Minibinder variants against a Micromonosporaceae ankyrin

The target was an ankyrin from Micromonosporaceae.

Target sequence: MIDVSGDFEIHLTVEAAAADRTATFAEQHGLKYSHIVLDQALSPTQPMLTLSGRGGREAQAELARRWVRDLRAADLHVRRVKIEATPWSRGVPQTDSEAAADPPERYFEHHVKLLLPDAGGERLAAVTELVLPHHARLSRNARRHRTDGSEERFVTQRCHGVGQPTARARLDNLIAALRGAGHEVAEVEAEYVVSDSALDLDHGWLTSGGRDATPPPATRTA

Starting binder sequence: MDRVKFVFRSDDGRVFEFDYLPENVEEVLEYYKKYYRHELTDEELERFEREFRERYEETMRELRR

The predicted pose of the binder on its target:
């Protein structure tokens, strides 16, 4: 098994209540702070830090653990860590047989940006139903609202257990379905997710070396 | 599976290495143009794209042999 190496992005999602402090932390440390396409129920945006890195997967996992520790030391609690490689990175499965041999928690993820004029509830429900057979979900919140009343939303598709050509074919099918229903596709991104995990508040247990530790009580400190 | 390897040197001396599958060439180019938009000048981005495509074509000629 060839482990994944190449270009990676690491996404660290922090609790919504800490958005301003997270943005300040990102500025102080030269990290990218963004409003993401949300798949979470609580907030229209979740504060997210993005790191870019190059090398091997394990080095990226270690980098992520170091930033989670630094964030925790600043009383910023990471809820989710995603580590994503480009689809052309070495070790990304290029056949379905290769994908079957990979850890089952890895998958291709596609983000399709829609421009939705006049996005009323009926239109959003129709898109939601349209994309379900493609193993895809419409984001709960707009990525951006435009002054003309239109909005941008992401459709996120996940492809487990397949190689890049099969994942690309599924993406093409999704795009065709969206366009066939009259929707404008503004942008498409493809990624290979090598790690997607929720963390307890004590991030040192992200690896096997701390798995059983009891998380501290959830409190905010000033 | 054959891969394309490309090295880009910015005007200030930074070295960037790329390693990708030929079938992804357009996706790769678009990805790195977007990624480096804030790190390279417009002139460097134009040179980046030109050199990127030259290396791709050179590699494809080598593979046809």
């Amino acid at each position: 098994m060839i482990d994944v190496s190449g270009d990676f992005e690491i996404h660290l999602t922090v609790e919504a209540a800490a958005a301003d402090r997270t943005a300040t932390f990102a500025e102080q440390h030269g990290l990218k702070y963004s409003h993401i396409v949300l798949d979470q129920a609580l907030s229209p945006t979740q504060p997210m830090l993005t790191l870019s890195g190059r090398g091997g997967r394990e080095a990226q996992a270690e980098l992520a653990r170091r930033w989670v520790r630094d964030l925790r030391a600043a009383d910023l609690h990471v809820r989710r860590v995603k580590i994503e490689a480009t689809p052309w990175s070495r070790g990304v499965p290029q056949t379905d047989s290769e994908a079957a041999a990979d850890p089952p928690e890895r998958y291709f993820e596609h983000h399709v940006k829609l421009l939705l004029p006049d996005a009323g509830g009926e239109r959003l429900a129709a898109v939601t139903e349209l994309v379900l057979p493609h193993h895809a979900r419409l984001s709960r919140n707009a990525r951006r609202h435009r002054t003309d009343g239109s909005e941008e939303r992401f459709v996120t598709q996940r492809c487990h257990g397949v190689g890049q050509p099969t994942a690309r074919a599924r993406l093409d099918n999704l795009i065709a379905a969206l366009r066939g229903a009259g929707h404008e596709v503004a942008e498409v991104e493809a990624e290979y997710v090598v790690s997607d995990s929720a963390l307890d508040l004590d991030h040192g247990w992200l690896t096997s070396g701390g798995r059983d530790a009891t998380p501290p009580p959830a409190t905010r400190t000033a | 599976m054959d891969r394309v390897k490309f090295v880009f040197r910015s005007d200030d001396g930074r070295v960037f290495e790329f390693d990708y599958l030929p079938e992804n060439v357009e996706e790769v180019l678009e990805y790195y143009k977007k990624y480096y938009r804030h790190e390279l000048t417009d002139e460097e981005l134009e040179r980046f794209e030109r050199e990127f495509r030259e290396r791709y074509e050179e590699t494809m000629r080598e593979l046809r042999r």

Every structure and binding effect described here was predicted by computation, not measured.

Trial 1 made M1N in the starting design, which served as the first parent. The binder's M1, in the N-terminal loop, only grazed target Q94. Predicted affinity for the M1N variant went down. The variant could not be placed reliably on the target, so no new contacts explained the drop. The longer, nonpolar methionine may have suited this edge of the site better than a short amide.

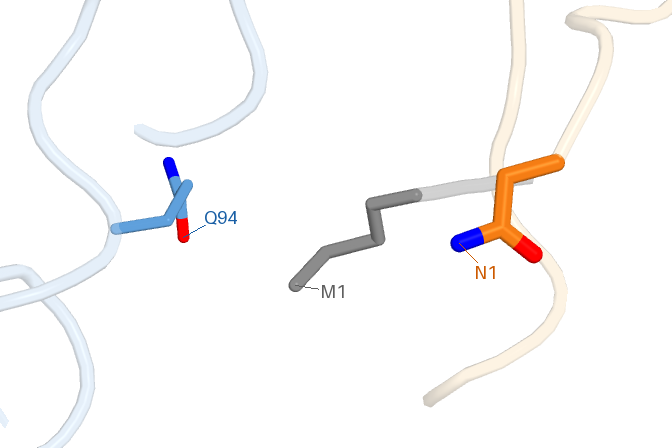
M1N near target Q94, with the variant laid onto the parent's pose, the old side chain in gray, the new one in orange and target residues in blue. In every panel, a dashed line is a polar contact in that particular model; some don't hold up in repeat predictions, and the text doesn't count them.

Trial 2 made Y20W in the binder's second strand, where the tyrosine rested against target W88. After Y20W, the binder was predicted to bind much more loosely. No dependable model of the complex emerged. Tryptophan is still aromatic, but it is bulkier and lacks the hydroxyl, and the space beside target W88 may have been too small for it.

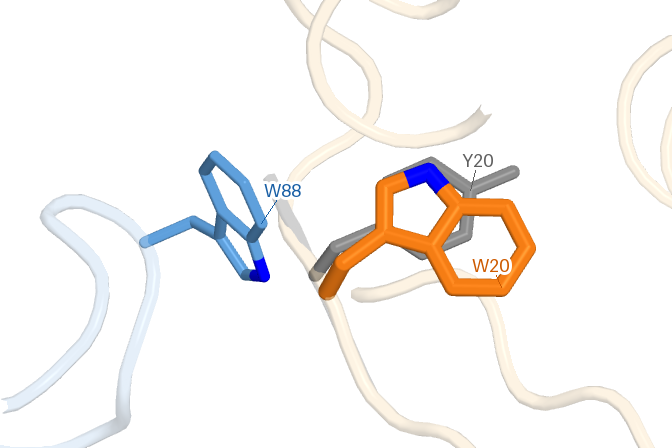
Y20W beside target W88.

Trial 3 made R3Q in the N-terminal loop. The binder's R3 hydrogen-bonded to the backbone of target W88 and lay against target R90, despite their shared positive charge. When introduced into this binder, R3Q severely impaired predicted binding. The variant's position on the target was uncertain. Glutamine can donate hydrogen bonds, but it was perhaps too short to reach that backbone while also lying along target R90.

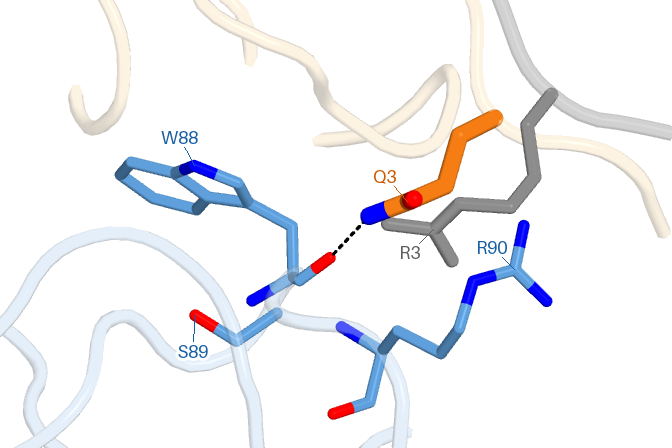
R3Q with target W88, S89 and R90.

Trial 4 made Y35K in the binder's first helix, where the tyrosine hydrogen-bonded to target S52. With Y35K in place, the target was predicted to be held more tightly. The lysine only brushed target D7 and S52. Elsewhere, binder R3 gained a hydrogen bond to the backbone of target S89, binder L21 met target W88 as binder Y20 left it, and binder K5 was no longer close to target R90. A flexible positive side chain may have suited the surroundings of the acidic D7, although these other adjustments could also have contributed. The variant became the parent.

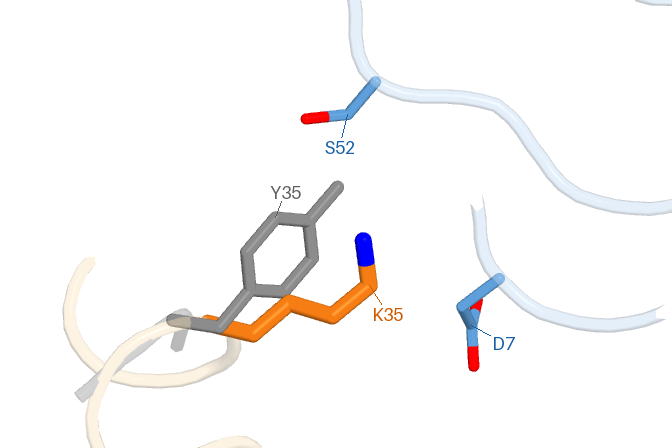
Y35K with target D7 and S52.

Trial 5 made K5Y+T59F, in the binder's first strand and second helix respectively. Neither old residue kept up a contact with the target in the parent. Swapping in K5Y+T59F left the design a stronger predicted binder. Y5 hydrogen-bonded to target R90, while F59 made no lasting target contact. Binder Y20 returned to target W88, binder L21 left it, and the bond from binder R3 to target S89 disappeared. This trial alone could not apportion the gain between the mutations. Both were carried forward, making the parent Y35K+K5Y+T59F.

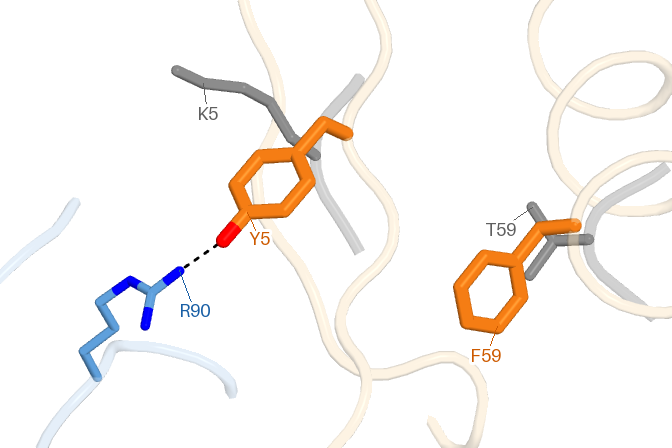
K5Y+T59F, shown with target R90.

Trial 6 made R3W. In the new parent, the loop arginine still bonded to the backbone of target W88 and leaned on target R90. Predicted affinity for the R3W variant fell sharply, and no trustworthy pose was found. An indole can stack against an arginine, but this rigid ring probably could not present a hydrogen-bond donor where the binder's arginine had.

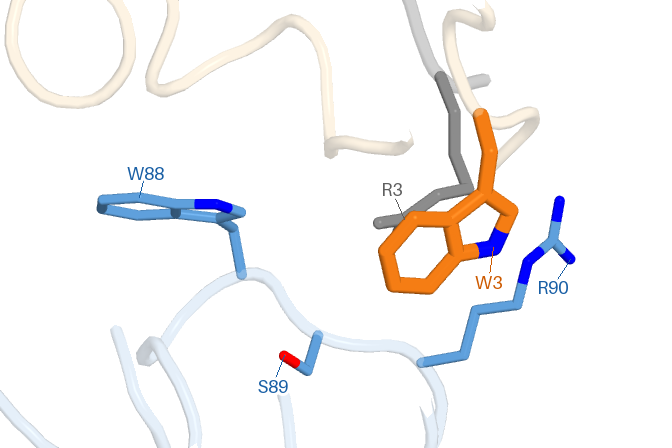
R3W with target W88, S89 and R90.

Trial 7 made R3K, keeping the positive charge on the binder residue that touched target W88 and R90. After R3K, the binder was expected to bind far more loosely. The lysine formed a salt bridge with target E98 instead, and the binder shifted. Binder Y5 settled against target R90, while target R54 gained a backbone hydrogen bond from binder V15 and packing from binder F16, losing its bond to binder E17. Binder L21 and N24 came away from target Q94 and W88, respectively. Charge alone therefore seemed insufficient, pointing to a role for arginine's flat, hydrogen-bonding guanidinium group.

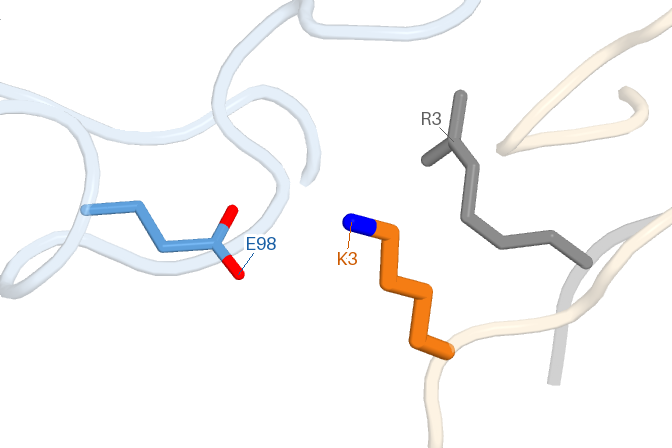
R3K with target E98, the parent laid onto the variant's pose.

Trial 8 made R3M+D19T. Both old residues touched target R90: R3 lay against it while bonding to the target's W88 backbone, and D19, in the second strand, formed a salt bridge with it. Introduced together, the mutations greatly impaired computed binding. M3 nestled against target S89 and R90 without the hydrogen bond, and T19 bonded to target D7 through backbone and side chain. In the shifted pose, binder Y31 bonded to the backbone of target A190, but binder E17 lost target R54 and binder Y32 lost target D7. Removing polar anchors on the target's W88–R90 loop plausibly let the binder slide, though neither mutation's share was isolated.

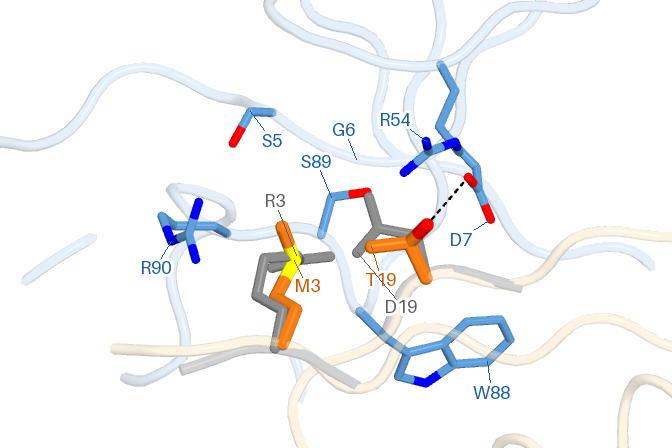
R3M+D19T with target residues including D7, R54, W88, S89 and R90, the parent laid onto the variant's pose.

Trial 9 made R3Y, putting a phenol ring where the arginine met the target's W88 backbone and R90 side chain. With R3Y, the target was predicted to be held much more weakly. The tyrosine still lay against target R90, but the backbone hydrogen bond was gone, as was the bond from binder Y5 to R90. Packing at this position apparently could not stand in for the hydrogen bond.

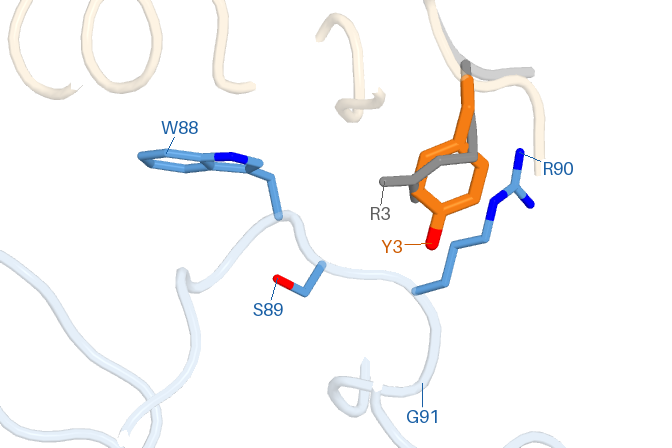
R3Y with target W88, S89, R90 and G91.

Trial 10 made R3W+Y31K. Along with the loop arginine at target W88 and R90, this replaced a first-helix tyrosine that covered target T86 and W88. Swapping in R3W+Y31K left a far weaker predicted binder, with no well-defined pose. Because R3W had already been very damaging alone, the result said little about Y31K.

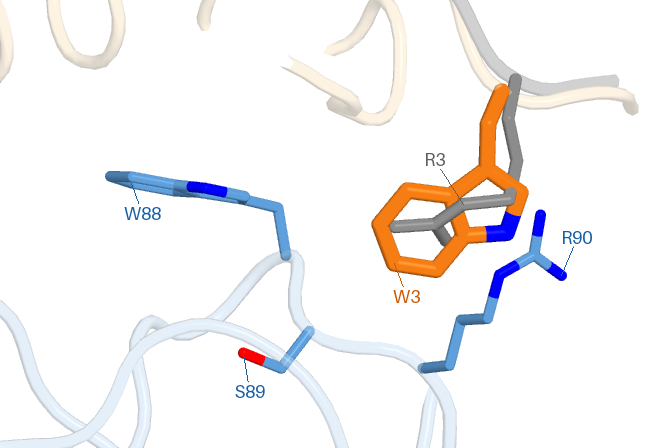
R3W from R3W+Y31K with target W88, S89 and R90, the variant laid onto the parent's pose.

Trial 11 made L21P in the loop after the binder's second strand, where the leucine sat against target Q94. Predicted affinity for the L21P variant dropped steeply. The proline touched target W88 instead, and the other contacts were unchanged. Losing the reach to Q94 may have mattered, as may proline's restricted backbone and missing amide hydrogen.

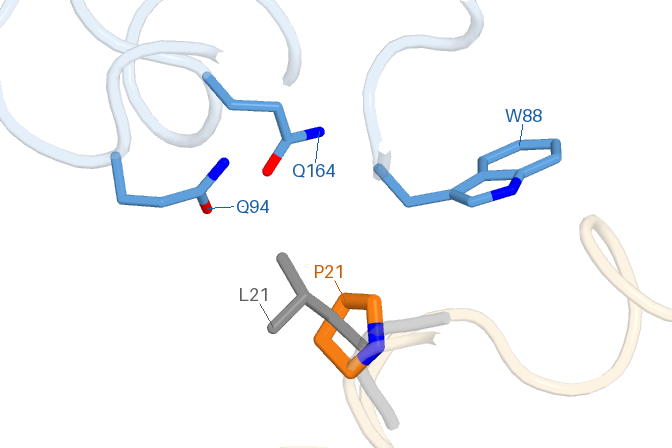
L21P with target W88, Q94 and Q164.

Trial 12 made D19Y+K35H. Binder D19, in the second strand, was salt-bridged to target R90, and binder K35, in the first helix, lightly touched target D7 and S52. After D19Y+K35H, the binder was predicted to bind much more loosely. The complex could not be modelled with confidence. Each mutation removed a charge near an opposite charge on the target, so either or both could have been responsible.

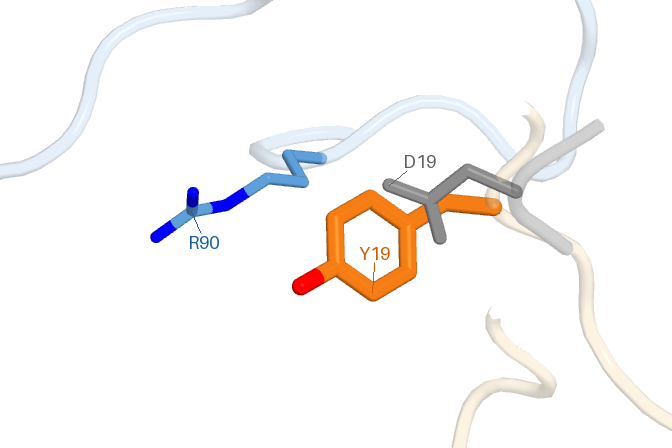
D19Y from D19Y+K35H, beside target R90.

Trial 13 made K35H alone, replacing the helix lysine that skimmed target D7 and S52. When introduced into the parent, K35H strongly impaired predicted binding. The histidine made only glancing contact with target F8 and S52, a small change for so large a loss. Like the original tyrosine, histidine is a ring with little or no charge, which supported a preference for a flexible cation near target D7. K35H could thus have accounted for trial 12, leaving the effect of D19Y unknown.

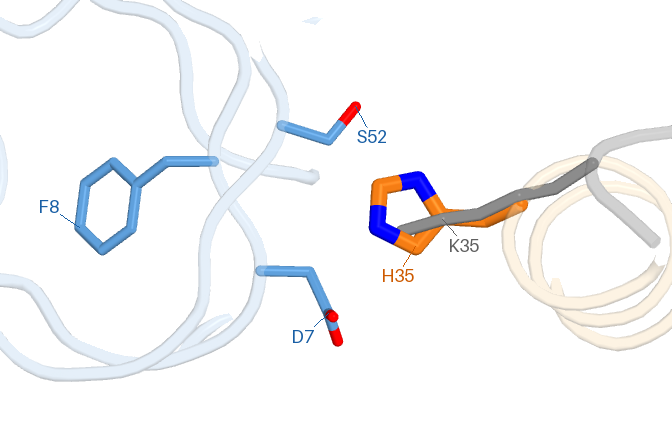
K35H with target D7, F8 and S52.

Trial 14 made E17Q+V28M. Binder E17, in the second strand, had a backbone hydrogen bond to target R54, and binder V28, in the first helix, pressed against target W88. With E17Q+V28M, the target was expected to be held far more weakly. Both new residues kept the old contacts. Binder Y32 gained a hydrogen bond to target W88 and binder K35 a salt bridge to target D7, while binder N24 lost its hydrogen bond to target Q164. Methionine may have crowded W88, or the negative charge near R54 may have been missed; the trial could not separate the two.

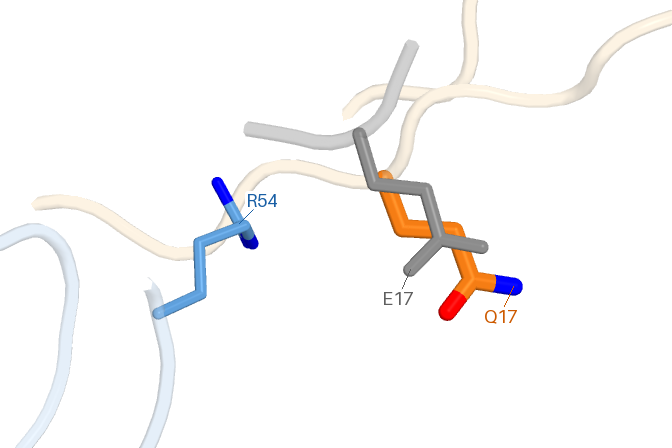
E17Q from E17Q+V28M, beside target R54.

Trial 15 made Y5K, restoring the first-strand lysine in place of the tyrosine that hydrogen-bonded to target R90. Swapping in Y5K left the design a stronger predicted binder, and it became the parent. K5 had no persistent target contact, so the contacts did not explain the gain. The variant differed from the trial 4 design only by T59F and ranked above it, which credited the gain in trial 5 to T59F. The phenylalanine may have acted indirectly, by improving packing within the binder.

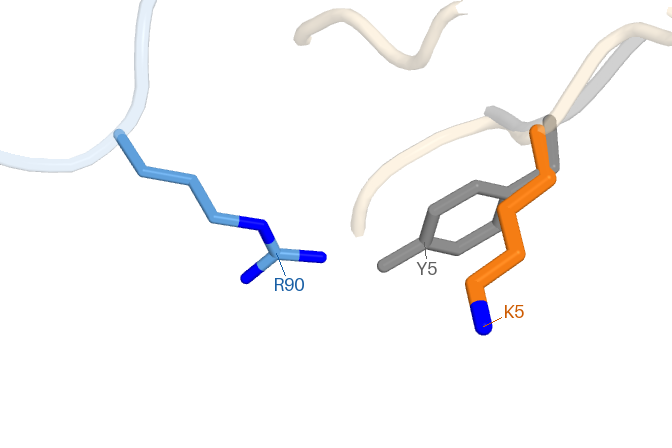
Y5K near target R90.

Trial 16 made N24M in the loop leading into the binder's first helix. The asparagine lay against target W88 and hydrogen-bonded to target Q164. Predicted affinity for the N24M variant went down by a wide margin. The methionine touched target P87, W88 and Q164 but made no hydrogen bond. The binder moved, with its E17 losing the backbone bond to target R54 and its E27 losing contact with target W88. A small polar residue here probably helped set the binder's position in a way that extra nonpolar surface could not.

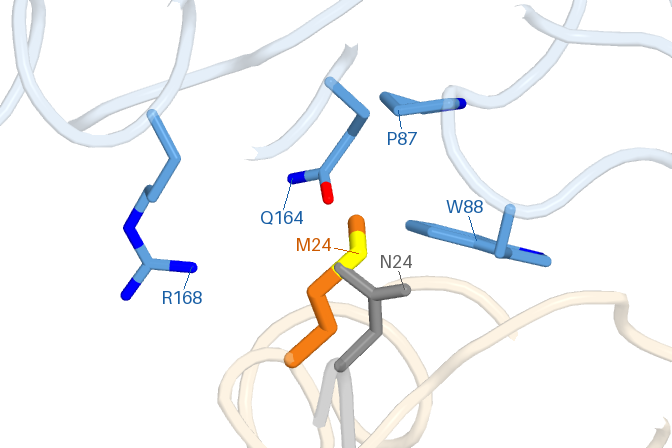
N24M with target P87, W88, Q164 and R168.

Trial 17 made Y32K in the first helix, where the tyrosine hydrogen-bonded to target D7 and fitted against both D7 and W88. After Y32K, the binder was computed to bind far more loosely. The lysine formed a salt bridge with target D7, but gave up the packing and brought its charge close to target R54. A neutral ring with a hydroxyl seemed better suited to this mix of acidic, basic and aromatic neighbours.

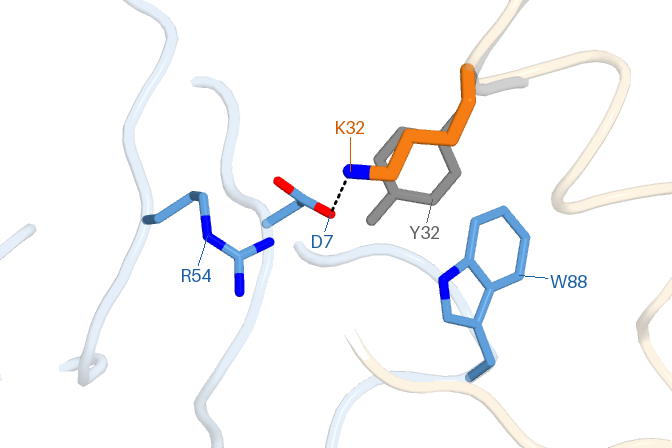
Y32K with target D7, R54 and W88.

The best design was that of trial 15, which carried Y35K+T59F. Its modelled interface was confident, and its predicted binding was far better than that of the start.

Best binder sequence: MDRVKFVFRSDDGRVFEFDYLPENVEEVLEYYKKKYRHELTDEELERFEREFRERYEEFMRELRR

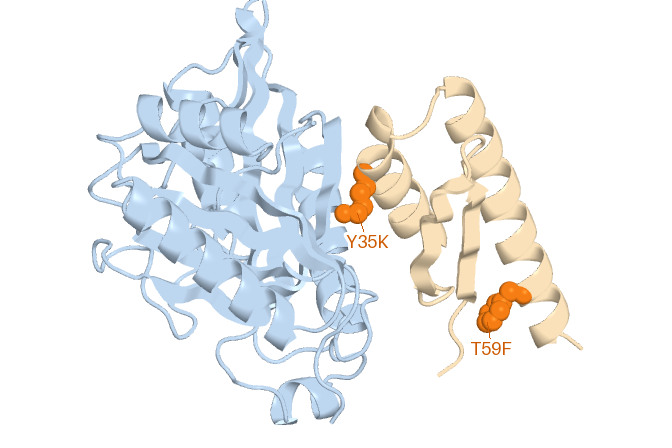
The whole final complex, with the target in pale blue, the binder in pale orange and the side chains changed by Y35K+T59F as orange spheres.

The predictions favored a binder that surrounded target W88 with Y20, N24, E27, V28, Y31 and Y32, and covered target Q94 with M1 and L21. Polar contacts framed this patch: arginine at binder position 3 for the target's W88 backbone, a small amide at 24 for target Q164, and tyrosine at 32 for target D7. The best design also kept a backbone bond from binder E17 to target R54 and salt bridges from binder D19 and K34 to target R90 and E187, respectively, though none of these positions was mutated alone. Lysine was preferred to the rings tried at binder positions 5 and 35, and phenylalanine to threonine at 59, despite little or no target contact.

The predictions disfavored every replacement tried for binder R3, even lysine, along with asparagine at 1, a larger ring at 20, proline at 21, methionine at 24 and lysine at 32. Added hydrogen bonds or salt bridges were no guarantee of better predicted binding, and the favored designs kept the existing pose around target W88.